Mutations in a minibinder against a Leptospiraceae dioxygenase

The target was a dioxygenase from Leptospiraceae, or possibly one domain of it.

Target sequence: MIIVEGIDYIVIPTGDLDSTVKFYSELFDFETIEERSGEFAIMGLDNVNIKLLQLSGTKGALNDTKSPVISFVLDVDDFTEAIGELESKSIQIVKGPESRDGGEFLHFLDPSGNIIEINYKES

Starting binder sequence: GYELLKRIPKESFLAAYEEMKALFKEYKLESKGIFAYGLDVDEDGNPYYYTRYAAVDEDGEFYVAALLQYPDGRAFAELYRAEELPQ

Folding the sequences together gives this model.
Amino acid sequence: MIIVEGIDYIVIPTGDLDSTVKFYSELFDFETIEERSGEFAIMGLDNVNIKLLQLSGTKGALNDTKSPVISFVLDVDDFTEAIGELESKSIQIVKGPESRDGGEFLHFLDPSGNIIEINYKES
Amino acid sequence: GYELLKRIPKESFLAAYEEMKALFKEYKLESKGIFAYGLDVDEDGNPYYYTRYAAVDEDGEFYVAALLQYPDGRAFAELYRAEELPQ
Repeated sequence: MIIVEGIDYIVIPTGDLDSTVKFYSELFDFETIEERSGEFAIMGLDNVNIKLLQLSGTKGALNDTKSPVISFVLDVDDFTEAIGELESKSIQIVKGPESRDGGEFLHFLDPSGNIIEINYKES
Repeated sequence: GYELLKRIPKESFLAAYEEMKALFKEYKLESKGIFAYGLDVDEDGNPYYYTRYAAVDEDGEFYVAALLQYPDGRAFAELYRAEELPQ
């Protein structure tokens, strides 16, 4: 048995570190905790940390799977504002919205082509 | 395959999604979930993303609803009649 004290961070493969830091900062209000230029950035939001790991010489569609790398839960009753925000930033919605667990989910792409899920439960 | 019933252009994905929900109300459809999604290329060579929903009306007839989104912001809500429930 291995005892886990918690999650340190979730690693997200990244093609262009600077633009991806800006993406997560502006879309979700993540703040940079630690950064090493050209290598990685660790960003935090409340009690959730992500590590944007720059893969050398790689840009664009790093993720060729159809599975999301992470799912963020929103405290909302519908996706009207979230979809508007995604569209205002020219972010590509690639699946959904679809009903699930009394709410909805959808998938979109980050700048490196990773699939990100957002979801909420209906009230 | 499918018989096109409606193809409604919209200036945003949000508007297309609202239109698809309105079509579900108009045709009294129950969603059976997403059965296909991905990237395709139209006849002019422009890429777009799609999500396709299987649906059934109150009489048991089968439909496909779709949301399409182009990188330039154009979007579509589509509705098709189907002979079988899509998988």

Nothing was measured in a laboratory: every structure and every outcome here was computed.

1. Under Y17K, the predicted affinity of the binder moved sharply downward. Tyr17, in the binder's first helix, had rested against the target's Ile83 and Pro97 and hydrogen-bonded to its Glu104. The mutant could not be placed reliably on the target. Lysine could in principle pair with the glutamate, but its flexible chain was probably a poor substitute for a flat ring on that nonpolar surface.

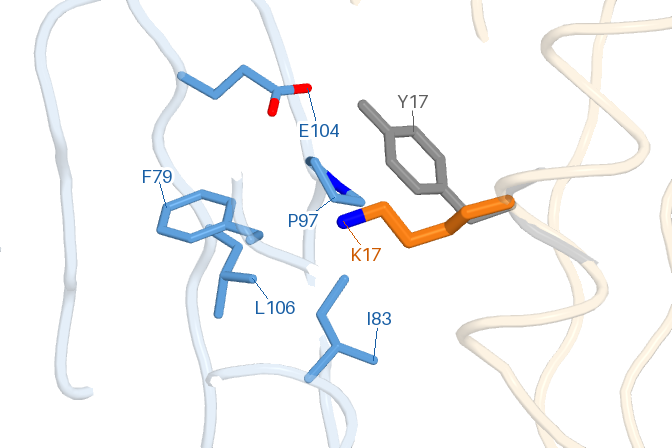
Y17K is laid onto the earlier design's pose near the target's Ile83, Pro97 and Glu104, with the old side chain gray, the new one orange and target residues blue. Dashes in these pictures mark polar contacts in a single prediction; the description keeps to bonds found in a majority of the models.

2. Against the running best, still the starting design, the double mutant Y49F/L67T was predicted to bind far worse. Tyr49, on the binder's fourth strand, had lain against the target's Gln92 and Val94, while Leu67, on the fifth, had only grazed the target's Gly96 and Pro97. No dependable model of the complex emerged. One mutation removed a hydroxyl and the other shortened a nonpolar side chain, and this mutant could not separate their effects.

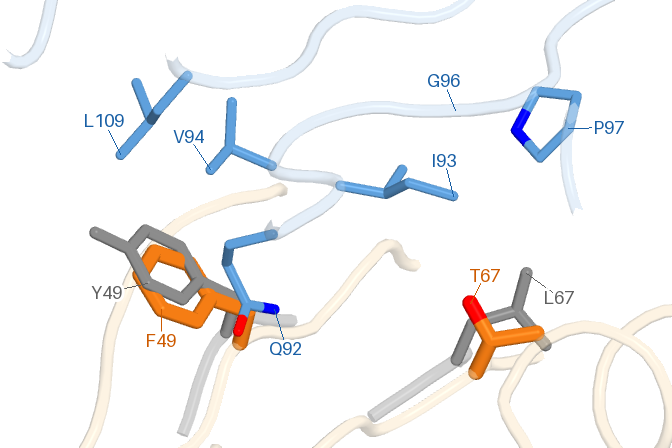
Y49F and L67T are shown with the target's Gln92, Val94, Gly96 and Pro97.

3. The next mutation was L14F. Predicted affinity for the target worsened greatly. Leu14, in the binder's first helix, had nestled against Thr80 and Ile83 of a target helix, with its backbone hydrogen-bonded to the target's Glu87. With phenylalanine, the binder's position became uncertain. The site may have had too little room for a larger, rigid ring.

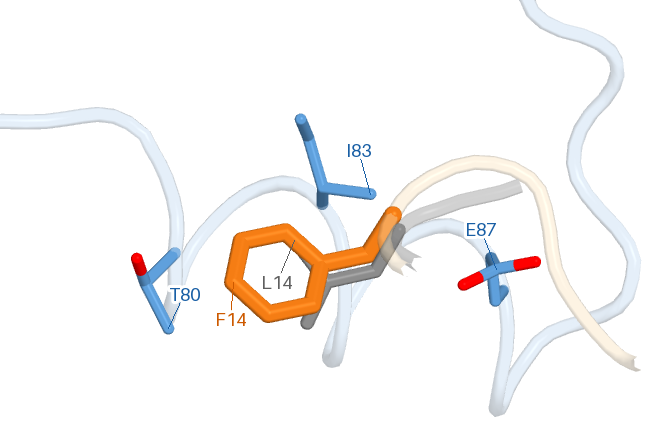
L14F is laid onto the earlier design's pose beside the target's Thr80, Ile83 and Glu87.

4. Predicted affinity after Q69N stood above that of the running best. Gln69, on the binder's fifth strand, had hydrogen-bonded to the target's Gln92 and to the backbone of its Ile93, and asparagine did the same. The contacts therefore did not explain the gain, although a shorter amide may have reached these partners with less flexibility to give up. Q69N was carried forward.

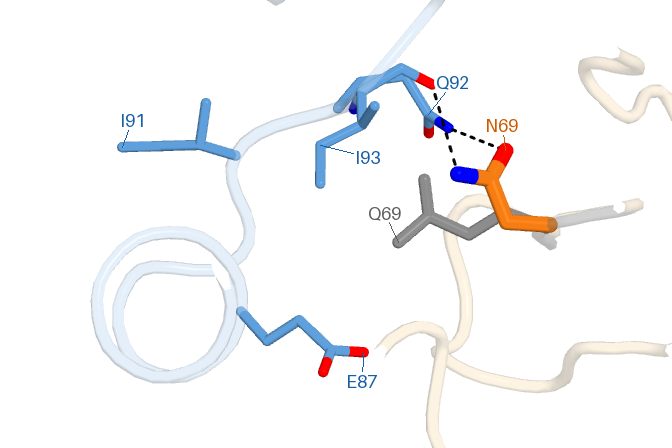
Q69N is shown with the target's Glu87, Ile91, Gln92 and Ile93.

5. With N69R, the binder's computed affinity moved downward. Arginine still hydrogen-bonded to the target's Gln92 and also lay against it, but the bond to the backbone of the target's Ile93 disappeared. Both amides had made that bond, which suggested that it was worth more than the added packing of a long, charged side chain. Asn69 stayed.

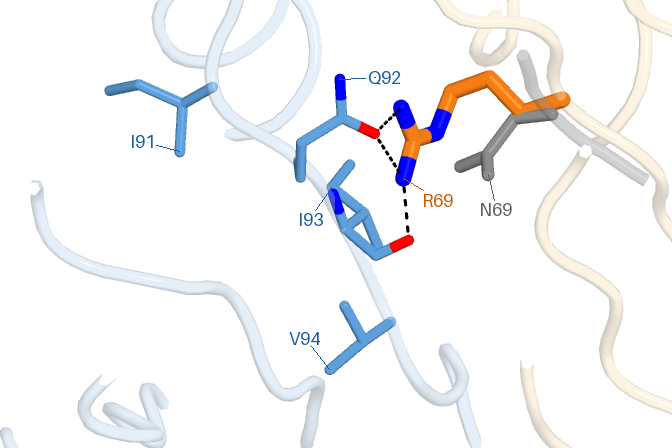
N69R is shown with the target's Gln92, Ile93 and Val94.

6. Compared with the running best, the L14A mutant was predicted to bind worse. Alanine kept the contact with the target's Ile83 and the backbone bond to its Glu87, but no longer reached its Thr80. The binder's Glu18 gained a hydrogen bond to that threonine and its Tyr53 settled against the target's Pro97, without making up the loss. Leucine seemed to fit a space that alanine underfilled and phenylalanine crowded.

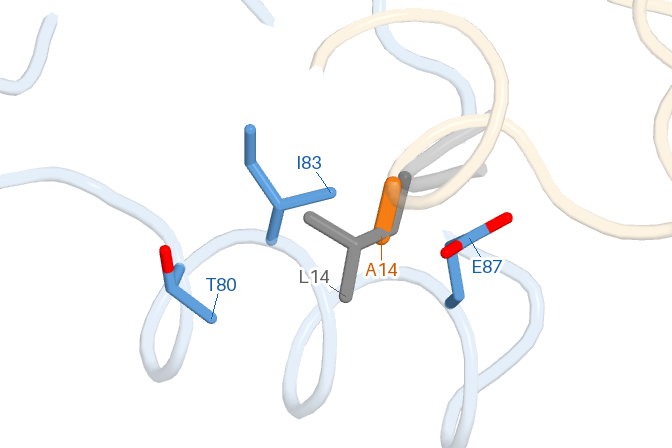
L14A is shown with the target's Thr80, Ile83 and Glu87.

7. Y53W came next. Modelled affinity for the target worsened markedly. The hydroxyl of Tyr53, on the binder's fourth strand, had hydrogen-bonded to the backbone of the target's Pro97, whereas tryptophan merely brushed that proline and the neighboring Glu98. The binder's Tyr17 gained a hydrogen bond to the backbone of the target's Phe79 and packing against its Phe79 and Glu104, but these did not compensate. Position 53 probably needed a well-placed hydrogen-bond donor more than a larger ring.

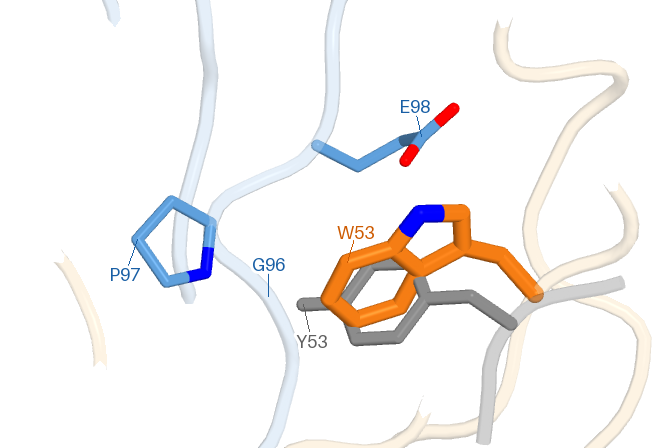
Y53W is shown with the target's Gly96, Pro97 and Glu98.

8. Expected affinity after F13L stood far below that of the running best. Phe13, in the binder's first helix, had pressed against the target's Ile93 and Pro97 while its backbone hydrogen-bonded to the target's Glu87. The mutant yielded no trustworthy arrangement of the two proteins. Since leucine is also nonpolar, the size and flat shape of the ring were probably what suited this patch.

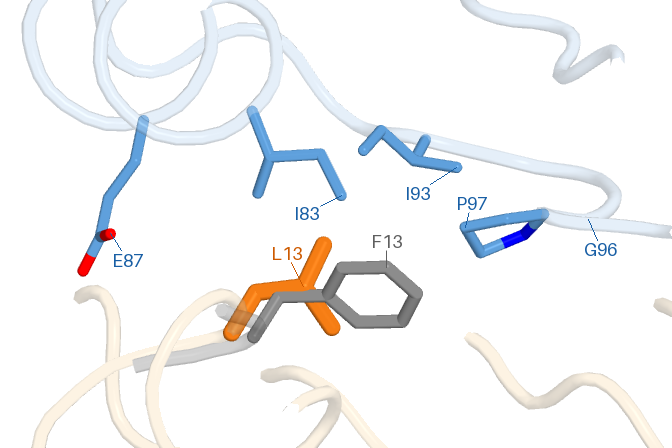
F13L is shown with the target's Ile83, Glu87, Ile93 and Pro97.

9. Under Y37M, predicted affinity moved steeply downward. Tyr37, on the binder's third strand, had lain against the target's Lys95, and with methionine the complex could not be modelled with assurance. An aromatic face can support both the hydrocarbon stem and the positive charge of a lysine, which a narrow, flexible methionine presumably did less well.

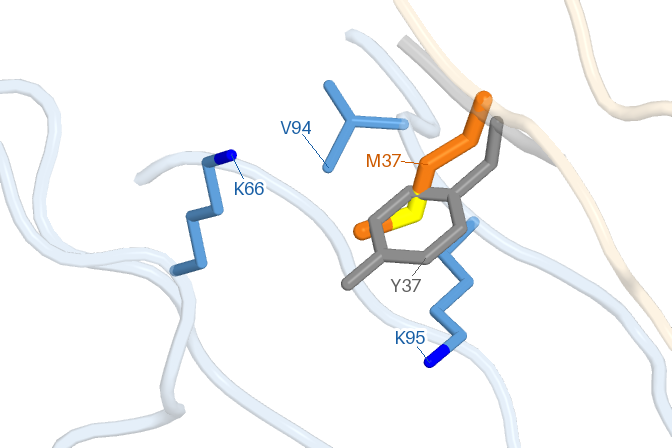
Y37M is shown with the target's Lys66, Val94 and Lys95.

10. Relative to the running best, the single mutant Y49F was predicted to bind worse. Phenylalanine covered the target's Gln92 and Val94 just as tyrosine had, so the contacts did not reveal why the hydroxyl mattered. The drop was smaller than with Y49F/L67T, hinting that L67T had added harm of its own, although that earlier mutant had also lacked Q69N.

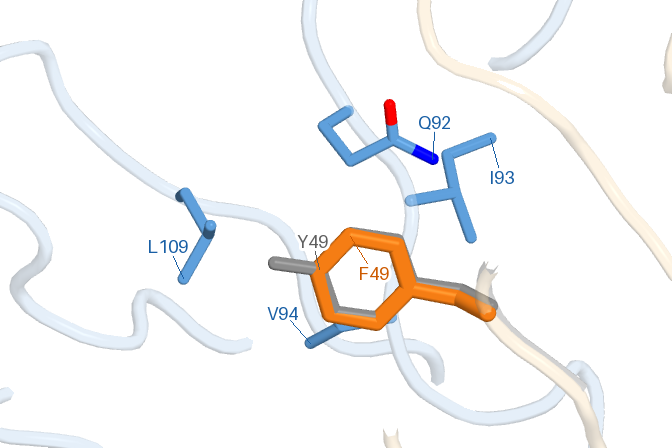
Y49F is shown with the target's Gln92, Ile93, Val94 and Leu109.

11. The binder then received Y17Q. Its predicted affinity for the target worsened severely. In the running best, Tyr17 lay on the target's Pro97 and hydrogen-bonded to its Glu104, but the mutant had no reliable placement. Glutamine, like lysine, could donate a hydrogen bond yet lacked a ring. Together they suggested that a polar tip alone was insufficient here.

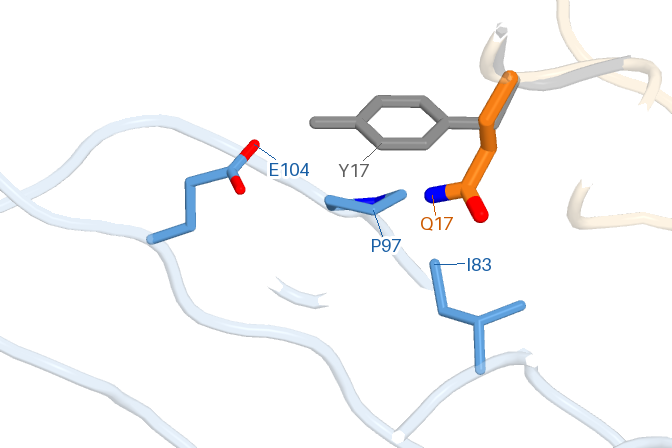
Y17Q is laid onto the earlier design's pose beside the target's Ile83, Pro97 and Glu104.

12. Computed affinity after T51S stood above that of the running best. Thr51, on the binder's fourth strand, had hydrogen-bonded to the backbone of the target's Gly96, and serine preserved that bond. The unchanged contacts left the gain unexplained, though losing the methyl group may have let the hydroxyl sit more comfortably against the target's loop. T51S joined Q69N in the running best.

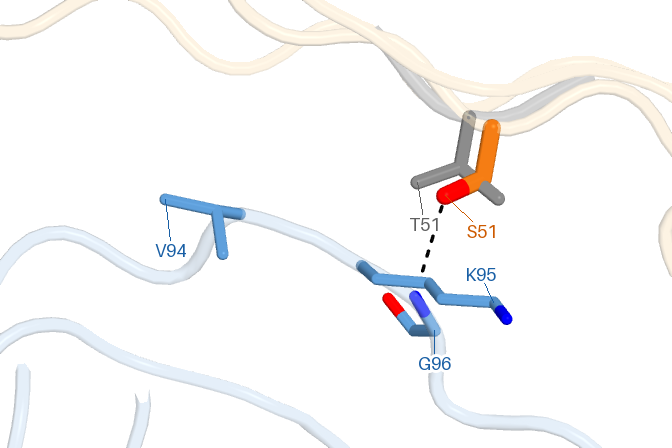
T51S is shown with the target's Val94, Lys95 and Gly96.

13. With E18T, the binder's predicted affinity hardly moved. Glu18, in its first helix, had made only glancing contact with the target's Thr80, and threonine made no lasting contact at all. So marginal an interaction apparently contributed little, and the mutation was not retained.

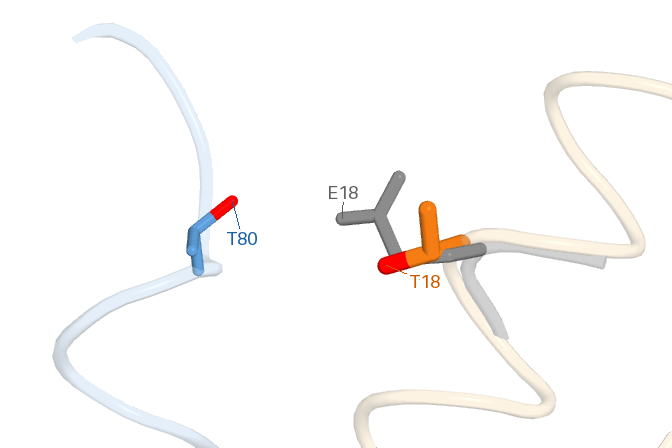
E18T is shown with the target's Thr80.

14. Against the running best, the N46D mutant was predicted to be about equivalent. Position 46, on the binder's fourth strand, made no persistent contact with the target as either asparagine or aspartate. The added negative charge was probably too remote to matter, and Asn46 stayed.

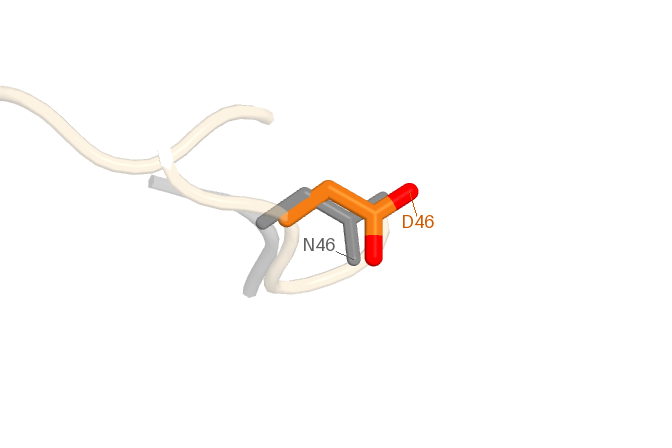
N46D is shown with no target residue near enough to be drawn.

15. D44N followed. Expected affinity for the target was essentially maintained. Neither aspartate nor asparagine at this position in a binder loop engaged the target steadily. Removing a charge away from the interface seemed to matter as little as adding one, and Asp44 was kept.

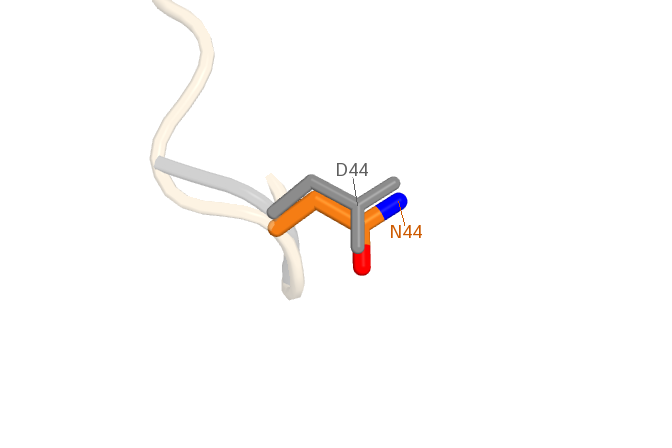
D44N is shown with no target residue within drawing range.

16. Predicted affinity after I34Q stood far below that of the running best. Ile34, in a binder loop, had leaned on the target's Lys95 and Glu98, with a hydrogen bond from its backbone to that glutamate. No credible placement was found for the mutant. Although these target residues are charged, their stems are hydrocarbon, and a branched nonpolar side chain probably suited them better than a flexible amide.

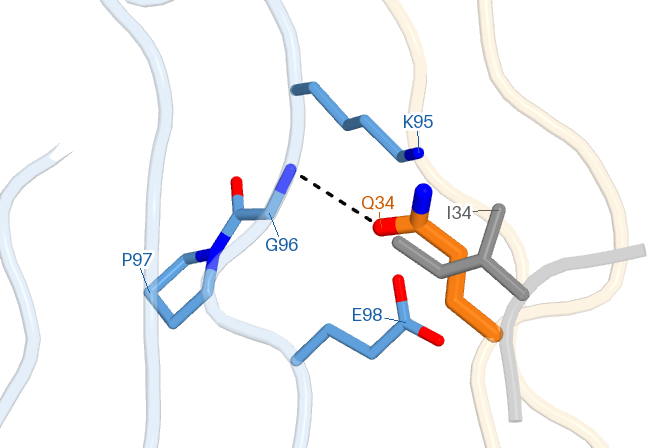
I34Q is shown with the target's Lys95, Gly96, Pro97 and Glu98.

17. Under V41E and Y53R together, predicted affinity moved strongly upward. Position 41, on the binder's third strand, had no stable target contact before or after. Arg53 gave up tyrosine's packing on the target's Pro97, but kept the hydrogen bond to its backbone and added a salt bridge to the target's Glu98. The binder's Ile34 lost its backbone bond to Glu98, while its Tyr17 gained the same contacts with the target's Phe79 and Glu104 as under Y53W, where they had not sufficed. The salt bridge was a plausible source of the gain, but neither mutation was tried alone, so neither could be credited. Both were carried forward.

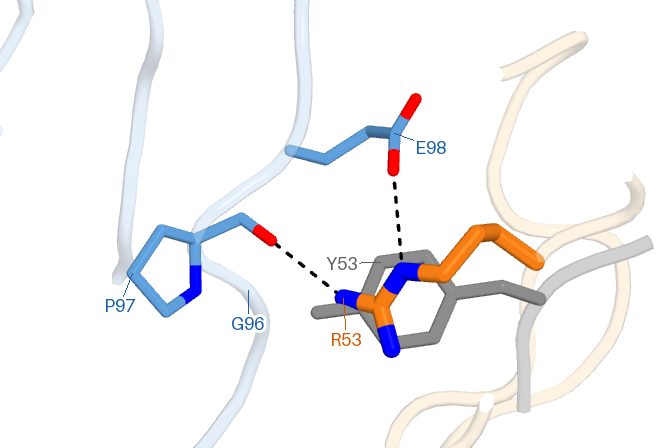
Y53R is shown with the target's Gly96, Pro97 and Glu98.

18. Compared with the running best, the L67Y mutant was predicted to bind far worse. Leu67 had only skimmed the target's Gly96 and Pro97, yet with tyrosine the complex could not be modelled reliably. Such light contact did not explain so large a loss. The ring may have crowded the target's loop or disturbed neighboring binder side chains. Leu67 was retained.

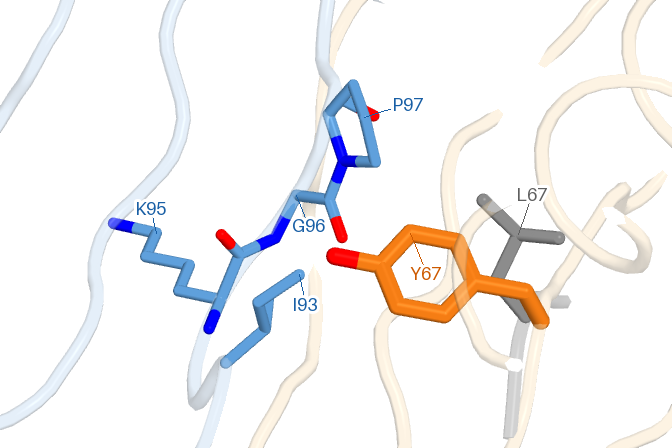
L67Y is laid onto the earlier design's pose beside the target's Ile93, Lys95, Gly96 and Pro97.

The best design overall was mutant 17, which carried V41E, T51S, Y53R and Q69N. It was predicted to bind far better than the starting design, and its interface was modelled with confidence.

Final binder sequence: GYELLKRIPKESFLAAYEEMKALFKEYKLESKGIFAYGLDEDEDGNPYYYSRRAAVDEDGEFYVAALLNYPDGRAFAELYRAEELPQ

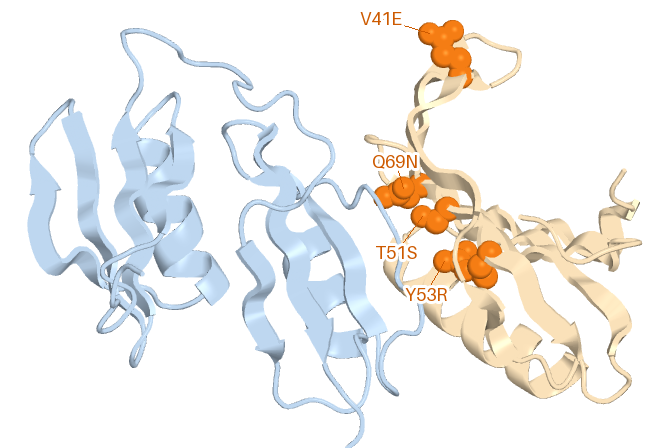
The whole final complex is shown with the target pale blue, the binder pale orange and side chains that differ from the start as orange spheres.

For this target, the predictions favored a binder helix presenting Phe13, Leu14 and Tyr17. Phenylalanine covered the target's Ile83, Glu87, Ile93 and Pro97, and leucine fitted against its Thr80 and Ile83. Tyrosine combined a ring for the target's Phe79, Ile83 and Pro97 with a hydrogen bond to its Glu104. Nearby, the binder's Lys21 formed a salt bridge with the target's Asp78, though its value was untested.

Along the target's loop from Gln92 to Glu98, the predictions favored nonpolar packing from the binder's Ile34, Tyr37 and Tyr49, together with hydrogen bonds to the target's backbone. Small polar side chains did best at binder positions 69 and 51, with asparagine reaching the target's Ile93 and serine its Gly96. Arginine at 53, favored in combination with Glu41, reached both the backbone of the target's Pro97 and the charge of its Glu98.

The predictions disfavored replacing the rings at binder positions 13, 17 and 37 with flexible chains, removing the hydroxyl at 49, or putting glutamine at 34. They also disfavored a larger or much smaller side chain at 14, and bulky replacements such as tryptophan at 53, tyrosine at 67 and arginine at 69. The substitutions tried at 18, 44 and 46 made little predicted difference.